Changing an antibody Fv against a surface-adhesin protein E-like target

The target is the surface-adhesin protein E-like domain-containing protein from Xylophilus: MSARILAFLLLFGSCGLAQAVEWFTLIGDKNDPAVDTAQLDSSTLVRKGDRLMLRFRVNLAQARKLDGGEVYQSYVSHITVDCASQSVFHDSQERFPEPFWQGESRTETFVQPKPMAFGGLSPDPKRRILNAACGPRSRH

The starting Fv, with its heavy (H:) and light (L:) chains each numbered sequentially, is: VH: QVQLQQSGAELSKPGASVKMSCKASGYTFTVFNIHWIKQRPGQGLEWIGYIDPYDGYAEYNQNFKDKATLTADKSSSTAYMELSSLTSEDSAVYYCAREQPALSYWGQGTTLTVSS VL: DIQLTQSPSSLAVSAGDNVTMSCKSSQSLYNEDQSLNLLAWYQQKPGQSPKLLIYWASNRDSGVPDRFTGSGSGTDFTLTISRVQVEDLAIYYCHQSYSGHTFGGGTKLEIK

The predicted pose of the binder on its target:
């Protein structure tokens, strides 16, 4: 039973005009910095069969620290969604030291796509990413 | 202020069903999952599952998928758990809890007694 | 399925002592993408609901006294209570949210 309202709205654009980017909120509240908020951008979506490549971004309520001491509080990832396997892979991540994607960023690119782990985000956005990207699939 | 108010104690007979509630306030109800946790007398905590109030998706501990049904009503900001085919093993305190960053907010618990 | 093993199952100490308890996971709880260990500690006093103490292995929840310290990474985690007080009488549970959700069996702390 398909009770989900899942829609990617491709932003209207033409040659010579910038497409308006609207980040679709999957979890959290874009107006509340006290909660983690995760969003998808379909404006750069590339579809190949059951795979979709798009951007995913997160604003964190609390700063996080990597093992090497790098601190970040927001990031933008390029991800691949595989609808056949129901998997989400991490192609690259641009990390920002401040919330709302501010400050000098650092980018890590993964030579082999890395399965994304979401357990530090609550709710886990994986299911909502898959629903948004993969179902209903009749729209393409 | 986040609060989870659970329904009152239940006394039930074996074979019956019971539905208990968890009313949320102090935040936007659809933003976070509501988890349910079982604790039998003198025993530890056992995760039952969660309900996503955004779209009604529920995930269950395998041990509870034939026992518990989790639902949510957006209009009343209330999560529900129904337990079916009750036995004495279902006598326990049942907690609801809201996530983020962990199970940060807990209800007061609902005591269920199943007696013959 | 991730299993959490807590030890000891119970212990009794004098007020003022330092206490250490362990939570061991059957697999790593370290989330590389988030740089977090997805383990939490809860305190349950007699007759009360559980209360979050520590999230992400080492972060104290708001209002939790500094004498509660979480540490560890991967599969091995520790809760330390310095200068234990009478009100610390409780059962302490660890909880993982890396894959599904699992609670440990608990460590009961008694004050002599």

All structures and binding effects here are predictions from modelled interfaces, and none is measured.

The first variant combines H:D55->N and L:L38->I, which the modelling suggests severely compromise binding. In the starting design, H:D55 in CDR-H2 forms a salt bridge with the target's R127, and L:L38 in CDR-L1 rests against the target's G119. Asparagine keeps the shape of aspartate but drops its charge, while isoleucine moves the branch of leucine closer to the backbone. The variant has no reliable pose, and either change could be responsible. The starting design remains the incumbent, the best design so far.

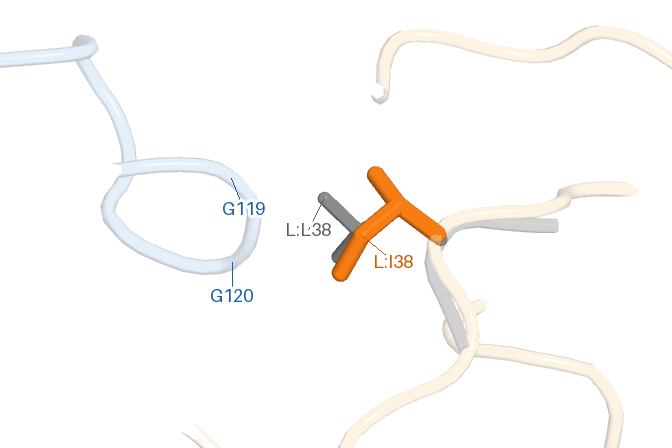
L:L38->I beside the target's G119 and G120, with the old side chain in gray, the new one in orange and target residues in blue. Throughout, dashed lines are the polar contacts of just the one model drawn; the text counts only contacts that most of the models share.

With L:L38->Y alone, the predicted interaction is badly undermined. Glycine has no side chain, so a residue lying against the target's G119 meets the backbone directly. A large, rigid ring may not fit where leucine does, although the model finds no dependable placement that could confirm this. The incumbent keeps its leucine.

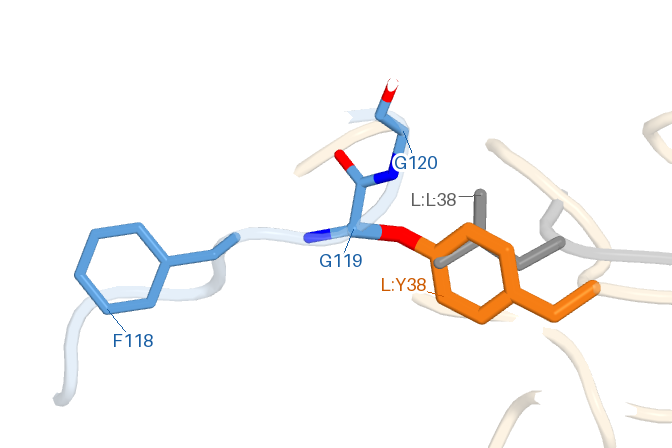
L:L38->Y with the target's F118, G119 and G120.

After L:S35->E and L:W56->Q, the binder is expected to show a large loss in affinity relative to the incumbent. L:S35 in CDR-L1 touches the target's L66, and L:W56 in CDR-L2 lies against the target's R64. Glutamate brings a charge next to a hydrophobic residue, and glutamine gives up the broad aromatic face that suits an arginine. Both are plausible costs, but the pose becomes too uncertain to examine and neither change is kept.

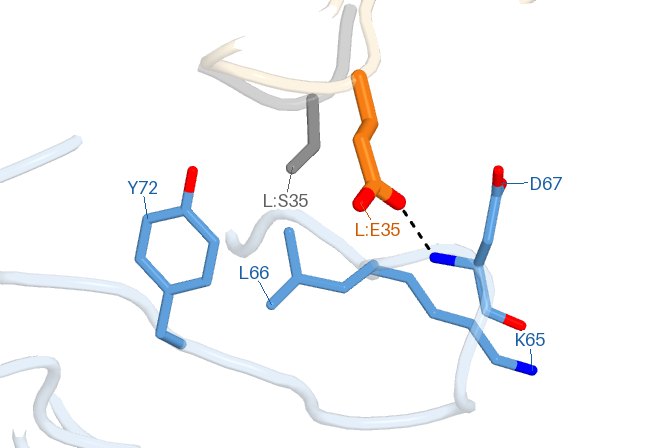
L:S35->E with the target's K65, L66, D67 and Y72.

With L:L36->M, predicted binding goes down sharply. L:L36, in CDR-L1, also packs against the target's R64. Methionine is similarly hydrophobic but longer, unbranched and more flexible, so the shape of leucine may matter here. With no trustworthy pose, the contacts cannot explain so large an effect, and the change is dropped.

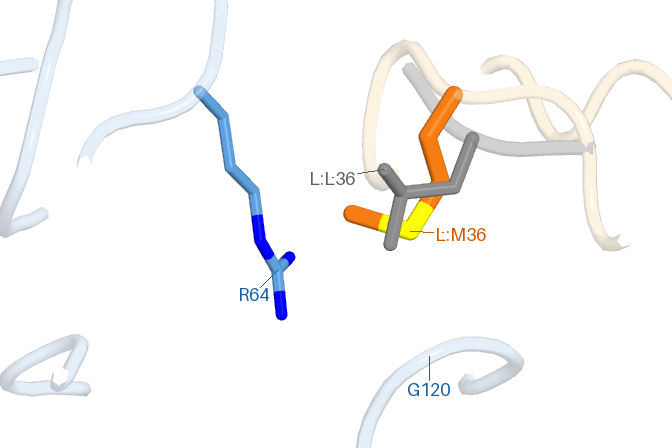
L:L36->M with the target's R64 and G120.

The computed outcome for H:V31->A, compared with the incumbent, is a large loss. H:V31 in CDR-H1 sits against the target's G28. Alanine has two fewer methyl groups and may fall short of the target's backbone. The model cannot place this variant with confidence, and valine stays.

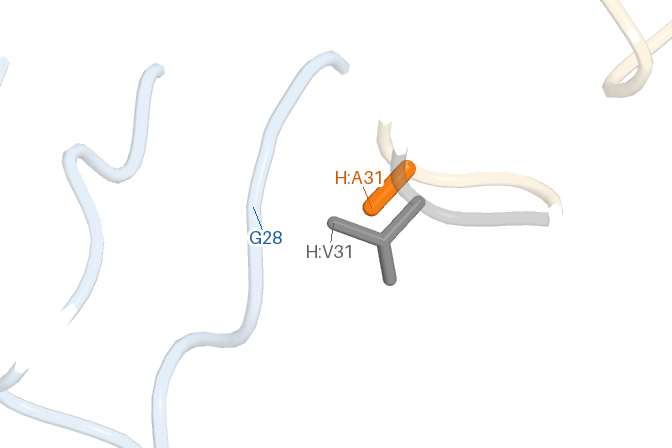
H:V31->A beside the target's G28.

In the modelling, H:Y54->L together with H:Y57->Q appears to compromise binding greatly. These CDR-H2 tyrosines lie against two helical arginines of the target, H:Y54 against R128 and H:Y57 against R127. An aromatic ring can cover an arginine's flat, charged end in a way that leucine and glutamine cannot. Both rings go at once and no convincing pose remains, so their separate worth is unknown. The incumbent is unchanged.

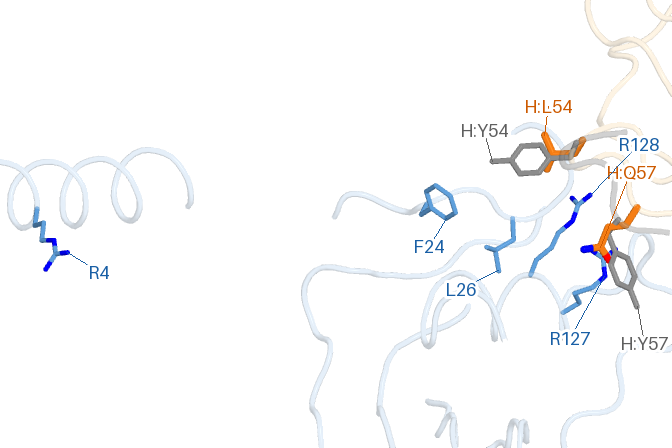
H:Y54->L and H:Y57->Q with nearby target residues, including L26, R127 and R128.

With H:E99->D and L:Y30->F, the modelled interaction is seriously weakened. H:E99 in CDR-H3 touches and hydrogen-bonds to the target's S122, while L:Y30 in CDR-L1 hydrogen-bonds to the target's D67. Aspartate shortens the reach of the first, and phenylalanine removes the hydroxyl of the second. This variant also lacks a reliable pose and cannot tell the two effects apart. It is set aside.

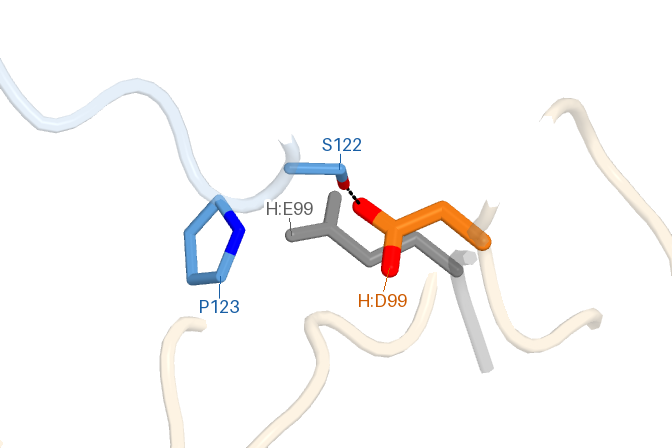
H:E99->D with the target's S122 and P123.

After H:Y54->W and H:D55->S, predicted affinity falls far below that of the incumbent. Tryptophan keeps an aromatic face for the target's R128 but needs more room, and serine cannot replace the salt bridge to the target's R127. Crowding, lost charge or both could be the cause, and the pose is too doubtful to say which. The starting design is still the incumbent.

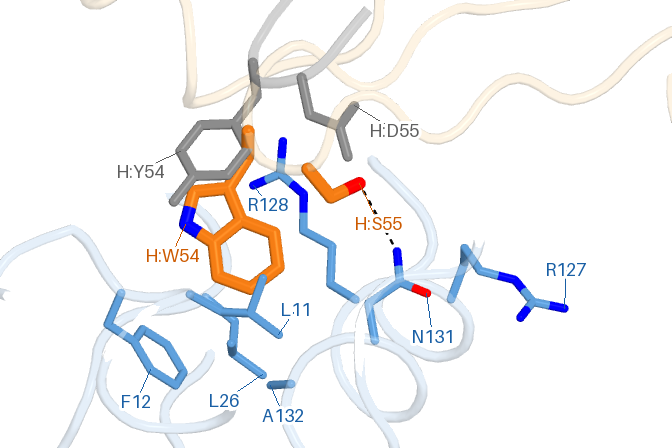
H:Y54->W and H:D55->S with nearby target residues, including R127, R128, N131 and A132.

With H:V31->Y and L:N31->Q, predicted binding goes up. H:Y31 keeps the contact that valine makes with the target's G28 and extends to D29, adding both packing and a hydrogen bond. In CDR-L1, L:Q31 still lies against the target's A117, but its backbone hydrogen bond moves from A117 to G119. Longer side chains with polar tips seem to suit these target loops, though the gain belongs to the pair. Both changes are carried forward in the new incumbent.

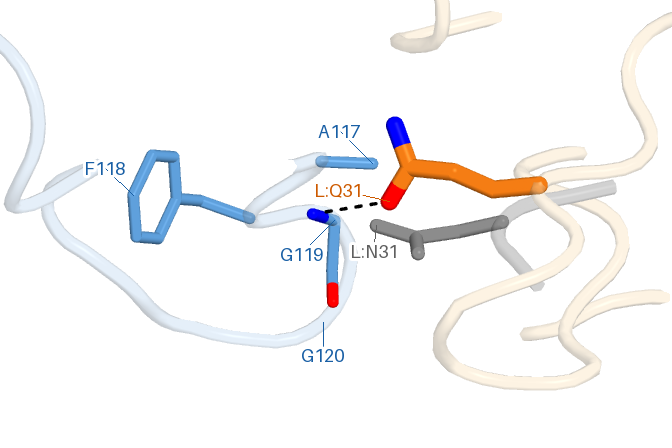
L:N31->Q with the target's A117, F118, G119 and G120.

The computed outcome for H:F32->L with H:E99->D, against that incumbent, is a gain. In CDR-H1, H:F32 packs against the target's V35, whereas H:L32 meets S122, and H:Y31 takes over the V35 contact. H:D99 loses the hydrogen bond to S122 and only grazes it. In the light chain, L:W56 gains contact with the target's Q62 while L:Y55 loses its hydrogen bond to it.

The benefit may come from this repacking, but neither change is tested alone. Aspartate at H:99 is evidently acceptable here, which casts suspicion on L:Y30->F in the earlier pairing, although the background differs. This variant becomes the incumbent.

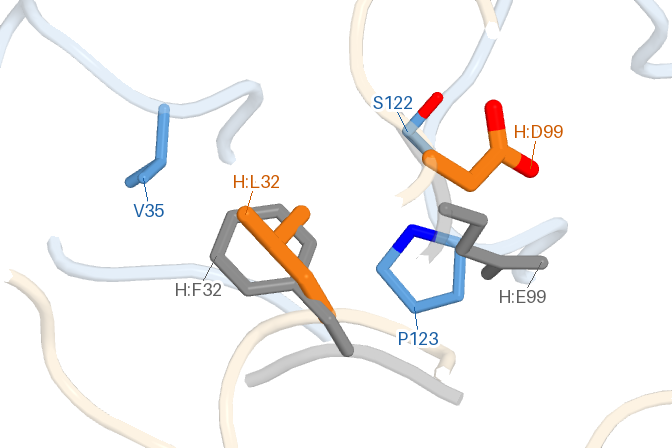
H:F32->L and H:E99->D with the target's V35, S122 and P123.

According to the modelling, H:P101->N appears to boost binding. The proline in CDR-H3 only packs against the target's Q62. Asparagine hydrogen-bonds to Q62 and also forms a hydrogen bond from its own backbone to the target's S122. Proline has no backbone NH and restricts the loop, so replacing it plausibly makes that second bond possible. L:Y55 regains its hydrogen bond to Q62 as L:W56 loses contact with that residue. This single change earns the credit and joins the incumbent.

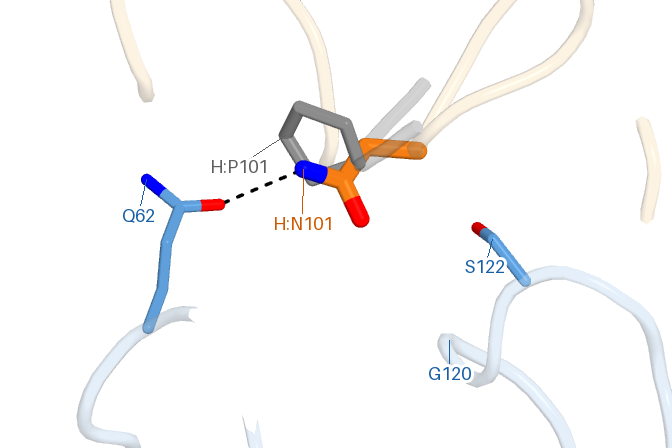
H:P101->N with the target's Q62, G120 and S122.

With H:D55->W and L:W56->Y, the predicted interaction is heavily undermined, and no dependable pose is found. H:W55 replaces the acidic partner of the target's R127 with a bulky neutral ring. L:Y56 offers a smaller surface than the tryptophan, which in this incumbent rests on the target's G120. Every variant so far that removes the charge at H:55 fares badly, but each also carries a second change. The incumbent stands.

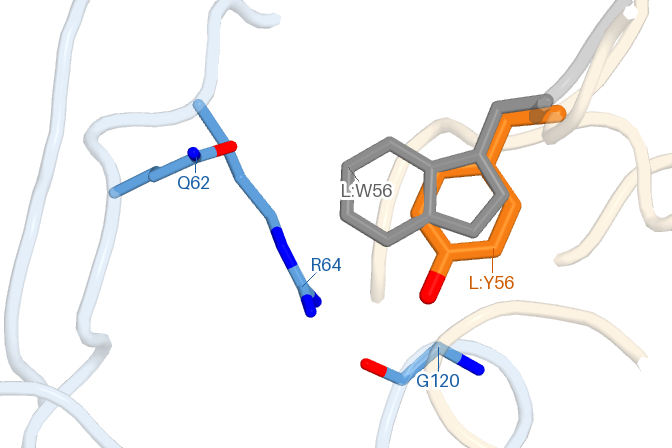
L:W56->Y with the target's Q62, R64 and G120.

After H:L32->T and H:N101->Y, the binder is expected to show a loss in affinity relative to the incumbent. H:T32 has no lasting contact with the target, where leucine reaches S122. H:Y101 packs against the target's Q62 but makes neither of the hydrogen bonds of asparagine. Tyrosine has a backbone NH too, so removing proline is apparently not enough to secure the S122 bond. Elsewhere, the H:D99 backbone bonds to the target's S122, H:Y31 touches G28 and L:W56 touches R64, but these do not seem to compensate. Neither change is kept.

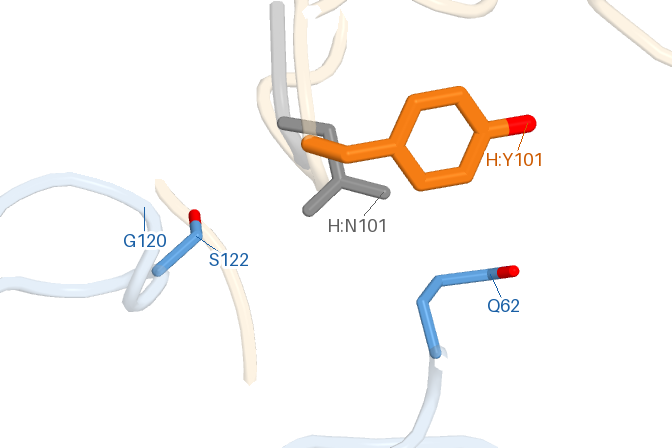
H:N101->Y with the target's Q62, G120 and S122.

With H:D55->E and H:N101->H, predicted binding stays about where it is. H:E55 keeps the salt bridge to the target's R127 and also pairs with and packs against R128, consistent with charge mattering more than length. H:H101 keeps the backbone bond to the target's S122 but trades Q62 for a hydrogen bond and packing with D36. In CDR-L1, L:D33 gains contacts with the target's H90 and K114 and L:Q34 with A117, while L:S35 loses a bond to the D67 backbone. The two changes may each be neutral or may cancel, and the incumbent is retained.

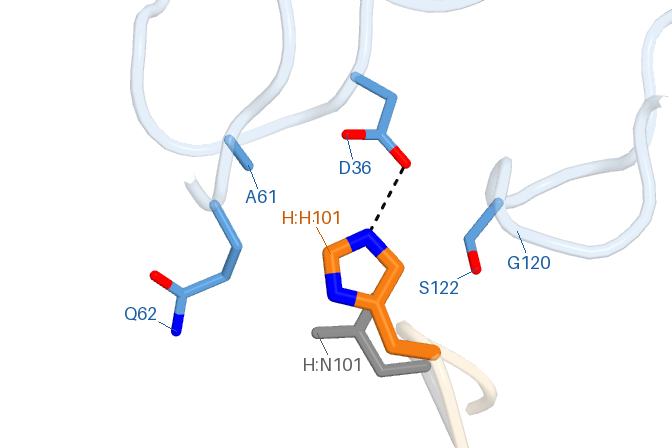
H:N101->H with nearby target residues, including D36, Q62 and S122.

The computed outcome for H:D99->E, which restores the original residue, is a wash. Both acids make only glancing contact with the target's S122, so their length seems unimportant in this background. That points to H:F32->L as the likelier source of the earlier paired gain. H:D99 stays in the incumbent.

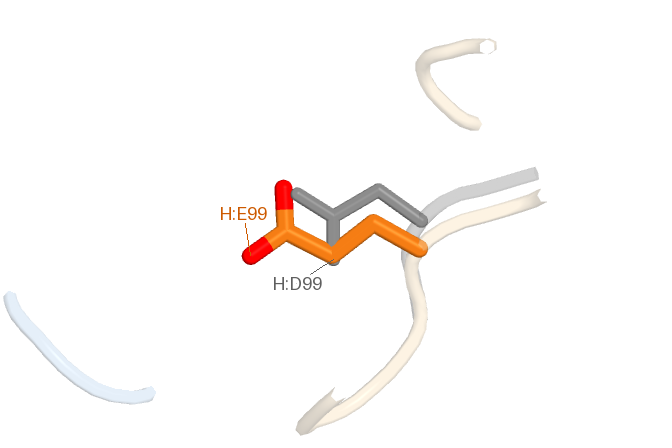
H:D99->E, with no target residue close enough to be drawn.

In the modelling, L:Y55->F appears to be neutral. This framework residue loses its hydrogen bond to the target's Q62, but the ring still packs there. Nearby, L:W56 picks up contact with Q62, while in CDR-L1 L:D33 bonds to the target's H90, L:Q34 touches A117 and L:S35 loses its bond to the D67 backbone. The hydroxyl looks dispensable, perhaps because these shifts make up for it. The incumbent keeps tyrosine.

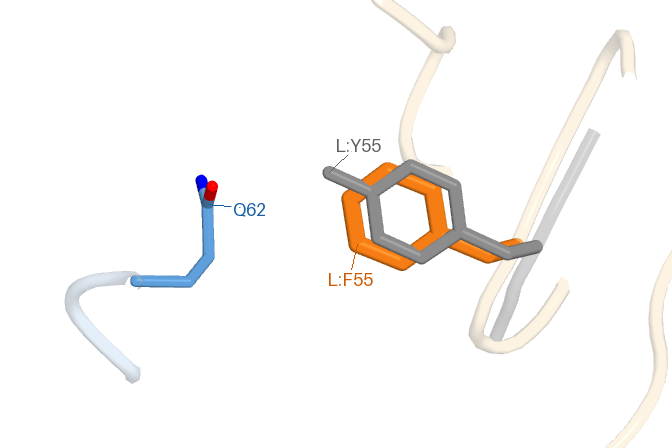
L:Y55->F beside the target's Q62.

The best design overall carries H:V31->Y, H:F32->L, H:E99->D, H:P101->N and L:N31->Q. Its interface is modelled with confidence, and it is predicted to bind far better than the starting design.

Its sequences are: VH: QVQLQQSGAELSKPGASVKMSCKASGYTFTYLNIHWIKQRPGQGLEWIGYIDPYDGYAEYNQNFKDKATLTADKSSSTAYMELSSLTSEDSAVYYCARDQNALSYWGQGTTLTVSS VL: DIQLTQSPSSLAVSAGDNVTMSCKSSQSLYQEDQSLNLLAWYQQKPGQSPKLLIYWASNRDSGVPDRFTGSGSGTDFTLTISRVQVEDLAIYYCHQSYSGHTFGGGTKLEIK

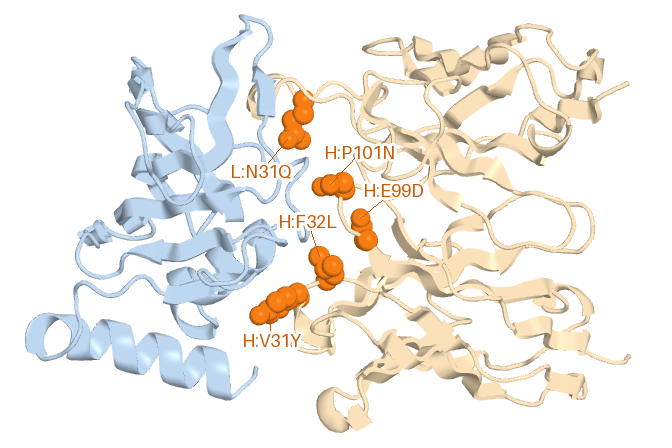
The whole final complex, with the target in pale blue, the binder in pale orange and the side chains that differ from the start as orange spheres.

Against the target's R127 and R128, the predictions favor acids at H:52 and H:55, flanked by tyrosines at H:54 and H:57. Near the target's D29 and V35, they favor a large ring with a polar tip at H:31. Around the target's S122 and Q62, they favor leucine at H:32 and a compact hydrogen-bonding residue such as asparagine at H:101, the one position where a lone change gives a gain. Either acid serves at H:99, and either tyrosine or phenylalanine at L:55.

In the light chain, the favored arrangement has L:Q31 reaching the target's G119 backbone, L:Y30 bonding to D67, L:D33 pairing with K114 and L:Q34 bonding to R64, though the last two positions are never varied. It keeps a small L:S35 beside the target's L66, leucines at L:36 and L:38 against R64 and G119, and L:W56 on G120. The clearest things to avoid, each predicted to be costly alone, are alanine at H:31, methionine at L:36 and tyrosine at L:38. Paired changes also caution against removing the charge at H:55, the hydroxyl at L:30, the CDR-H2 tyrosines or the tryptophan at L:56.